Fitting a minibinder to a bacterial catabolite control regulator

How can a small helical protein grip a surface where oily side chains lie among charged ones? Covering nonpolar groups generally favors binding, but a polar group that gives up its water needs a new partner. That is the problem at this site on a bacterial transcriptional regulator involved in carbon catabolite control.

Target sequence: MSVTIKDVAKEANVSPSTVSRVLSDSDKISEKTKRKVRKVMNELGYHINYNARVLVQKSTKTIGIVMKHSATHSWHNPFFPEVLRGISTYCHKLDYSISLTTGESEESIYKEVVKMVHGKRIDGIIVLYSKKDDKVVPFLIEQQVPFVVIGKPMEHTNEIMYVDNDNVQAGKEAAEFLIDLGHEEIGFIGDNPDFQVIQDRMNGFKEALLSNDLFYRDEYIKYVDDNNNRKIVTELFNQEITPTALVISSDIQAIGILKLLHEIGYRVPDDISIVTFNKTFITELSIPSLTTVNTQTYQLGYESSRCLIELINEPEMFKRSVIIPTVIEVNDSHQKVLKV

Starting binder, 93 residues: GKDEEIRFFQRVMRRIVSYALLFIEAFMKEFSDDDDVNKELRELFGEFLSKAKKLLKRFKENIEGDREFRYELIRLYFRAMQKLEEILRRRRR

The structures and binding effects here are all model predictions, and experiments might show something different.

The binder's first helix runs past target F281, E82 and L84 to the strand bearing S99 and L100. Its third helix faces target L285, H76, W75 and E104. Mutations are always in the binder. Each candidate is built on and compared with the template, the best design so far.

What does L22V/M81I, in the first and third helices, do?

Result: Predicted binding is about the same. The smaller valine still meets target L84 and R85, while isoleucine keeps target H76 and adds W75. Both positions seem to accept another nonpolar shape. The template stays.

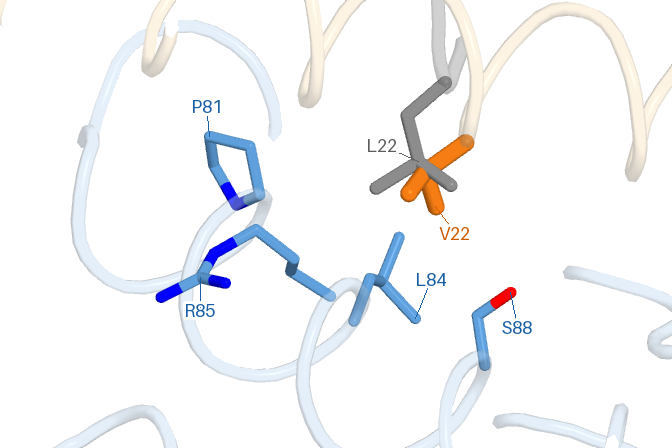
L22V near target L84 and R85, with the old side chain gray, the new one orange and target residues blue. Each close-up shows one of several predicted models, with close polar atoms joined by dashes; the discussion ignores those that don't recur across predictions.

How does Y19N/F23Y, in the first helix, compare?

Result: The model finds no real difference, so neither mutation is kept. Y19 lies against target P81, E82 and F281 and hydrogen-bonds to E82. Asparagine retains only P81 but bonds to target R85, which may compensate. Y23 keeps target P81 and L84 but loses W75.

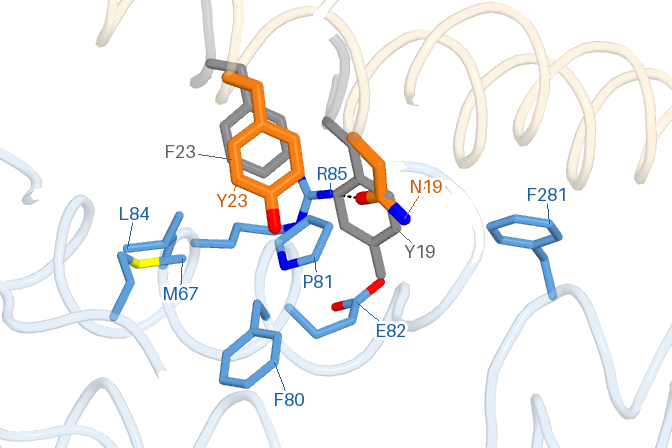
Y19N and F23Y with target P81, E82, L84, R85 and F281.

What follows from E30D/R70M/E85S?

Result: This candidate is predicted to bind much more weakly and is dropped. In the template, E30 hydrogen-bonds to target S99, R70 bonds to the backbone of target E284 and L285, and binder E85 sits near the like-charged target E104. Aspartate has less reach, and a methionine side chain cannot donate hydrogen bonds. However, the new complex has no reliable placement, so the cause remains open.

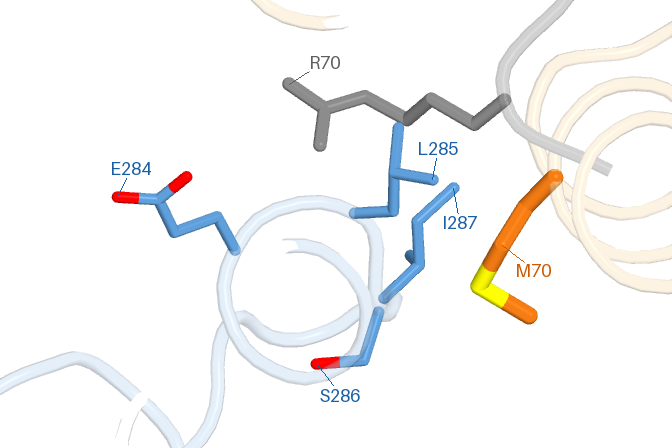
R70M beside target E284, L285 and I287.

How does the first helix respond to R11K/Y19M/F27I?

Result: It is predicted to bind more weakly, and the template stands. Lysine loses R11's salt bridge to target E284, and binder R15 switches there from target E82. Methionine lacks the hydroxyl that bonded to E82. F27 spans target W75, L100 and T102, whereas isoleucine reaches only W75. Any of these losses could contribute.

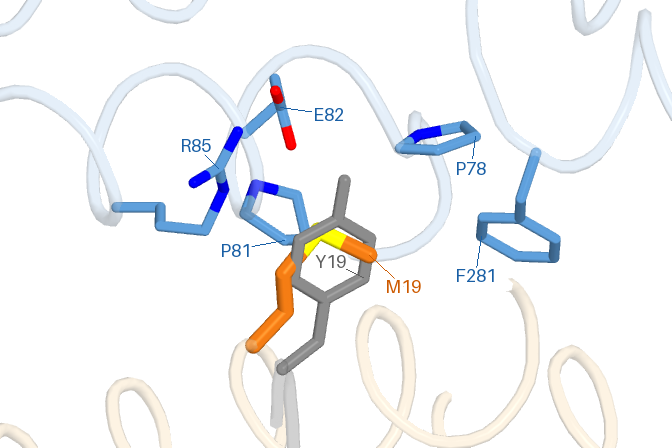
Y19M near target P81, E82 and F281.

What happens with F23Y/R67D?

Result: The candidate is predicted to bind more tightly and becomes the template. This time Y23 keeps target W75, P81 and L84 and adds L100, a wider nonpolar footprint. In the third helix, position 67 touches target I287 with either charge. The ring's fit is a plausible explanation, but F23Y brings no gain alongside Y19N, so it cannot take sole credit.

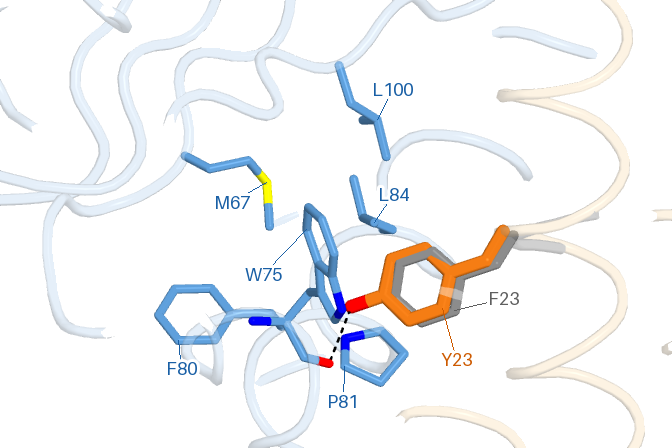
F23Y among target W75, P81, L84 and L100.

What is the effect of V12M/I74R?

Result: Predicted binding is weaker, so both are discarded. Both positions rest against target L285. Methionine extends to target F281 and E284, and arginine bonds to the L285 backbone, while binder Y71 loses target I287. Placing a charge against leucine may cost more than the new contacts repay.

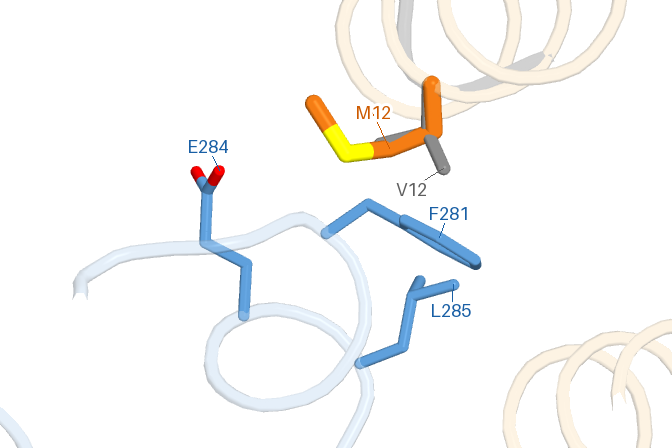
V12M beside target F281, E284 and L285.

How does A26K/E30H/L88F fare?

Result: It is predicted to bind far more weakly and is set aside. A26 touches target L100, whereas lysine only grazes target L84, S88 and I98. Histidine trades the bond to target S99 for one to the L100 backbone. In the third helix, F88 loses the leucine's contact with target W75. Binder Y23 and F27 also lose contacts, suggesting that a long, charged residue at 26 may disturb this nonpolar patch.

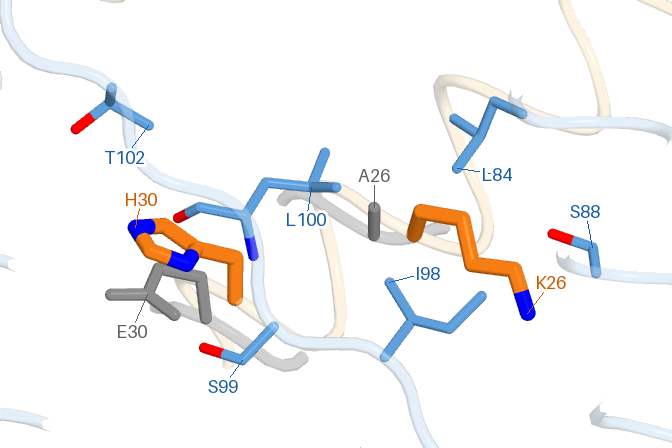
A26K and E30H near target L84, I98, S99, L100 and T102.

What about L21D/K29N/E30Q, all in the first helix?

Result: The model predicts tighter binding, and all three enter the template. Position 21 has no lasting target contact before or after, and N29 largely withdraws from target S97. Q30 lies against target S99 and bonds to the L100 backbone, while binder A26 gains target I98. Glutamine has glutamate's reach and can also donate hydrogen bonds, which may suit a strand edge. The backbone bond is no guarantee, since H30 makes one too.

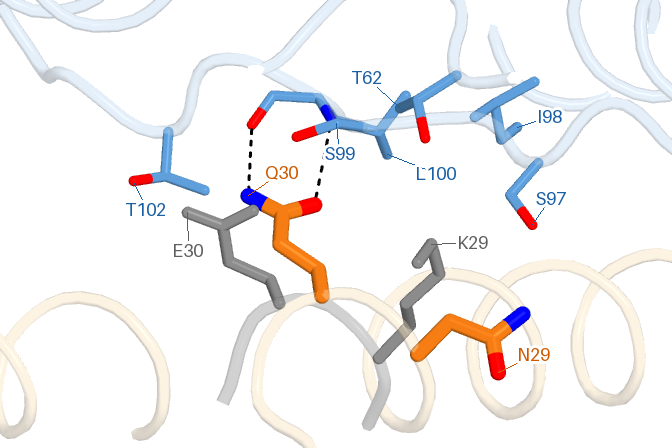
K29N and E30Q along target S97, I98, S99 and L100.

What do the histidines of N29H/F78H do?

Result: Predicted binding holds level, and the template is unchanged. H29 restores contact with target S97. In the third helix, H78 keeps target H76 but gives up the phenylalanine's contacts with target I252 and I282. Either these matter little or the mutations offset each other.

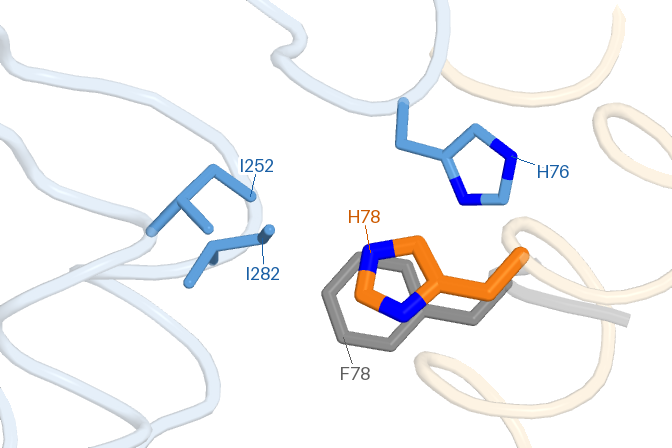
F78H with target H76, I252 and I282.

How does M81I/R92N, in the third helix, compare?

Result: It is predicted to bind about as well and is not adopted. Isoleucine meets target W75 and H76, as methionine does here. R92 only brushes the target loop around T102, and asparagine hydrogen-bonds to that threonine. A bond at the binder's tip may offer little over one to water.

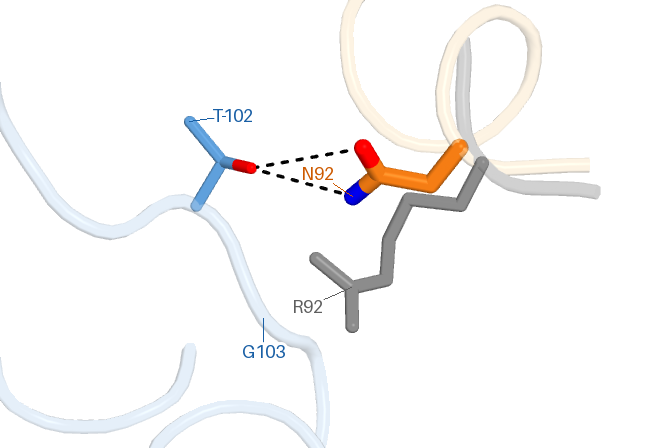
R92N near target T102 and G103, with the old binder laid onto the new pose.

What comes of R15L/E25K/F27R?

Result: Weaker binding is predicted, so the template remains. Leucine removes R15's repulsion with target R85, but also its salt bridge to target E82. Lysine loses E25's hydrogen bond to target H92. Arginine holds none of F27's contacts with target W75, L100 and T102. As with F27I, losing the ring is a suspect, though it is not tested alone.

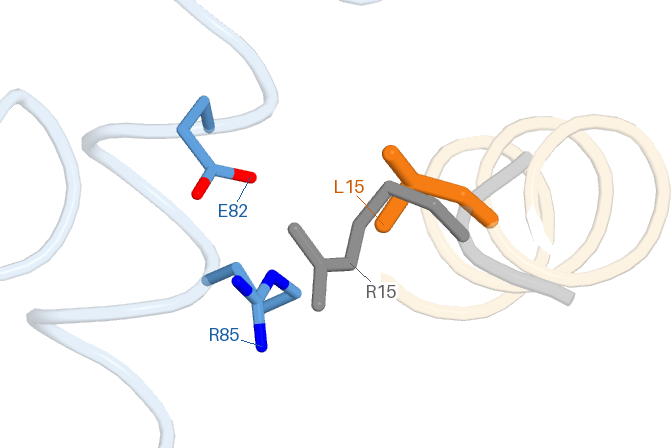
R15L beside target E82 and R85.

How does V12I/K39R/M81I perform?

Result: These conservative swaps leave predicted binding much as it is, and none is kept. I12 adds target E284 to valine's F281 and L285, and I81 again meets target W75 and H76. Position 39, in the second helix, has no persistent target contact with either side chain.

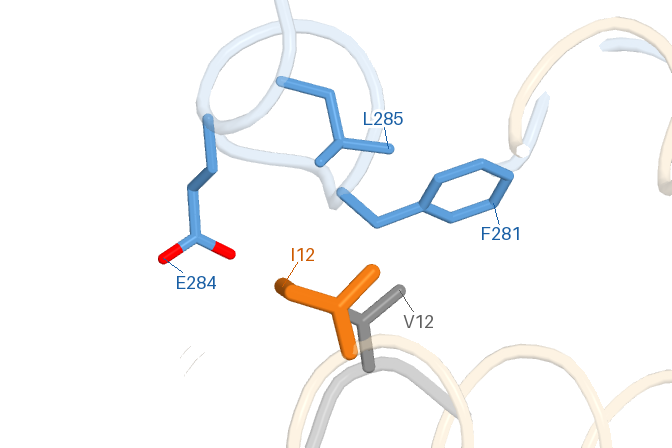
V12I near target F281, E284 and L285, with the old binder laid onto the new pose.

What does L73A/F78I/L88M do to the third helix?

Result: No clear change in binding is predicted, and the template stays. A73 nearly loses target L285. I78 only skims target H76 and I252 and loses I282, while M88 preserves leucine's contacts with target W75 and T102. Together with F78H, this suggests that phenylalanine is dispensable at 78.

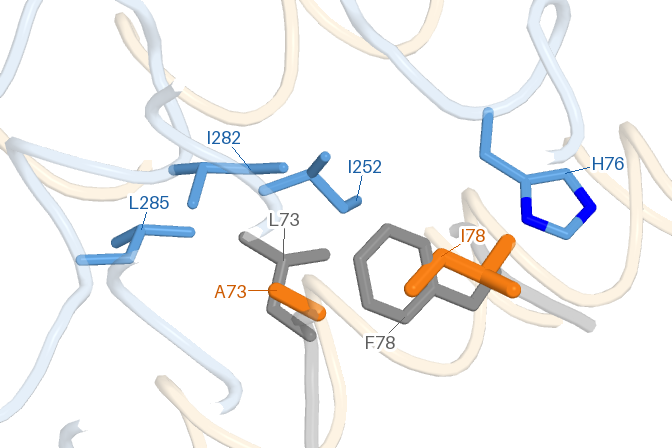
L73A and F78I with target H76, I252, I282 and L285.

What is the outcome of E25R/A26I/F45M/R70K?

Result: This candidate is predicted to bind more tightly and takes over as the template. I26 covers target I98 and L100, where alanine reaches only I98, and binder Q30 gains a bond to target S99. R25 gives up the bond to target H92. K70 stays against target L285 but loses I287 and arginine's backbone bonds. Position 45, in the second helix, makes no regular target contact. Better nonpolar filling at 26 is a reasonable explanation, though the mutations cannot be separated.

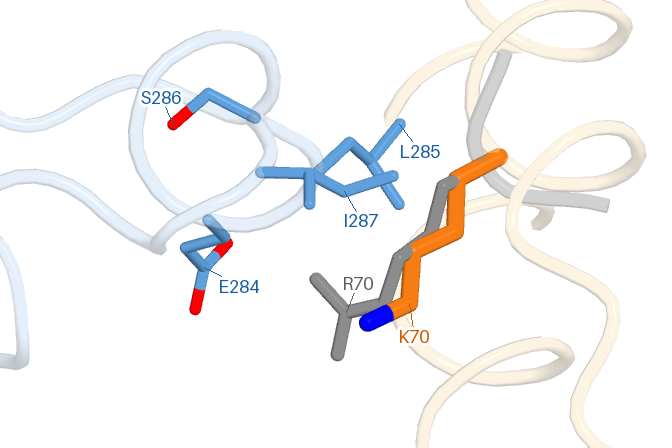
R70K beside target E284, L285 and I287.

How does V12I/F31A/M81E turn out?

Result: It is predicted to bind more weakly and is not retained. I12 spreads from target L285 to F281 and E284, and A31 loses a faint contact with target T102. E81 lies against target W75 and H76 and bonds to the H76 backbone, while binder Y77 loses its bond there. Since V12I appears earlier without harm, suspicion falls on partly burying a charge at 81 or removing the ring at 31.

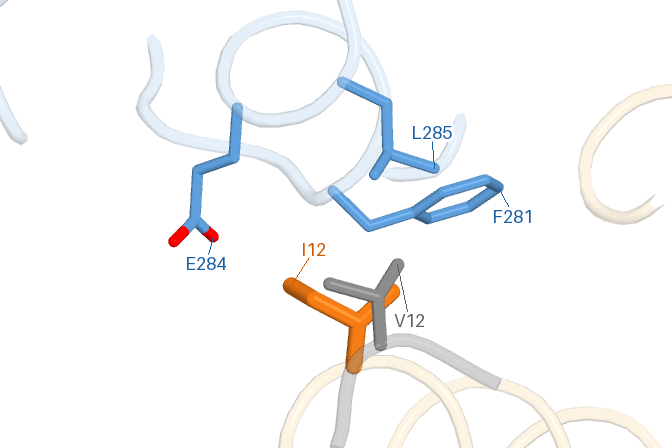
V12I with target F281, E284 and L285.

What does V17I/K57E change?

Result: Predicted binding is essentially unchanged, as is the template. These positions, in the first and second helices, have no sustained target contact before or after, which may explain why even a charge reversal is tolerated.

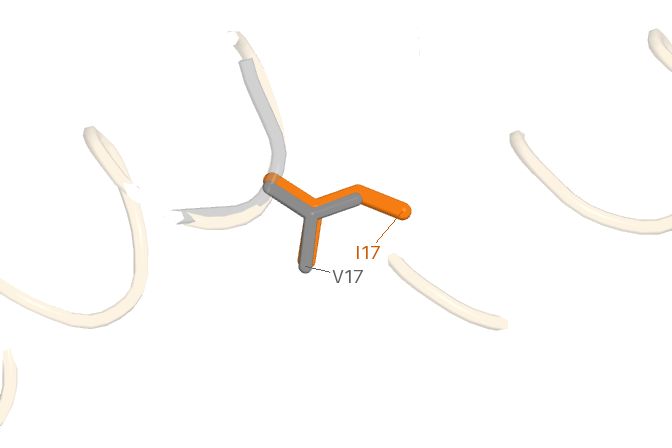
V17I, with no target residue close enough to be drawn.

What happens with I16Y/Y19N/R92N?

Result: The prediction is weaker binding, and the mutations are dropped. Y16 meets target F281, as isoleucine does. N19 again exchanges target E82 and F281 for a bond to R85. N92 bonds to target T102 but lacks the salt bridge R92 makes with target E104 in this template. Binder Y77 also loses target H76. Y19N and R92N each appear earlier without a penalty, so the bulkier Y16 or the combination may be responsible.

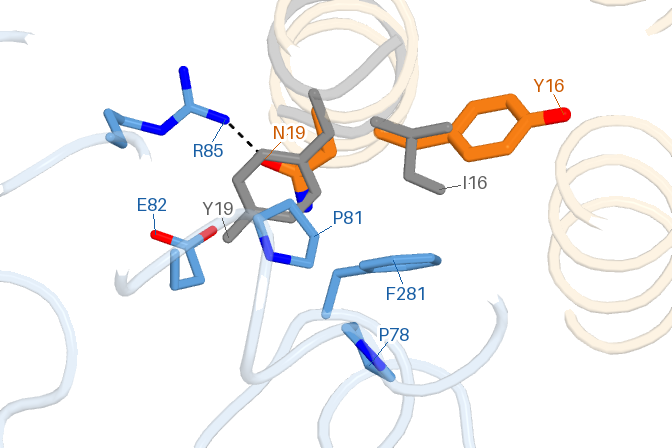
I16Y and Y19N near target P81, E82, R85 and F281.

The best design carries L21D/F23Y/E25R/A26I/K29N/E30Q/F45M/R67D/R70K. It is predicted to bind much more tightly than the starting binder, with a confidently modelled interface.

Final sequence: GKDEEIRFFQRVMRRIVSYADLYIRIFMNQFSDDDDVNKELRELMGEFLSKAKKLLKRFKENIEGDDEFKYELIRLYFRAMQKLEEILRRRRR

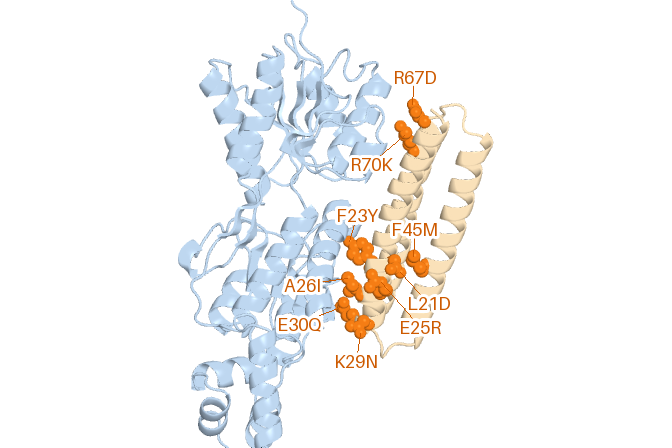
The final complex, with the target pale blue, the binder pale orange and side chains that differ from the start as orange spheres.

What does this target want from a binder? The predictions favor nonpolar cover for target W75, P81, L84, I98 and L100, supplied by rings at binder positions 23 and 27 and isoleucine at 26, with glutamine at 30 bonding to the target strand. They also favor nonpolar side chains around target F281 and L285, such as binder F8, V12, I16 and I74.

Polar partners complete the modelled interface: binder R15 and Y19 meet target E82, R11 meets target E284, Y77 meets the target H76 backbone, and R89 and R92 meet target E104. Binder positions 22, 73 and 78 tolerate smaller side chains.

The predictions argue against removing the ring at 27 or placing charges at 26, 74 or 81, although each warning rests on mutations made in groups. An added hydrogen bond alone is a poor guide to tighter predicted binding.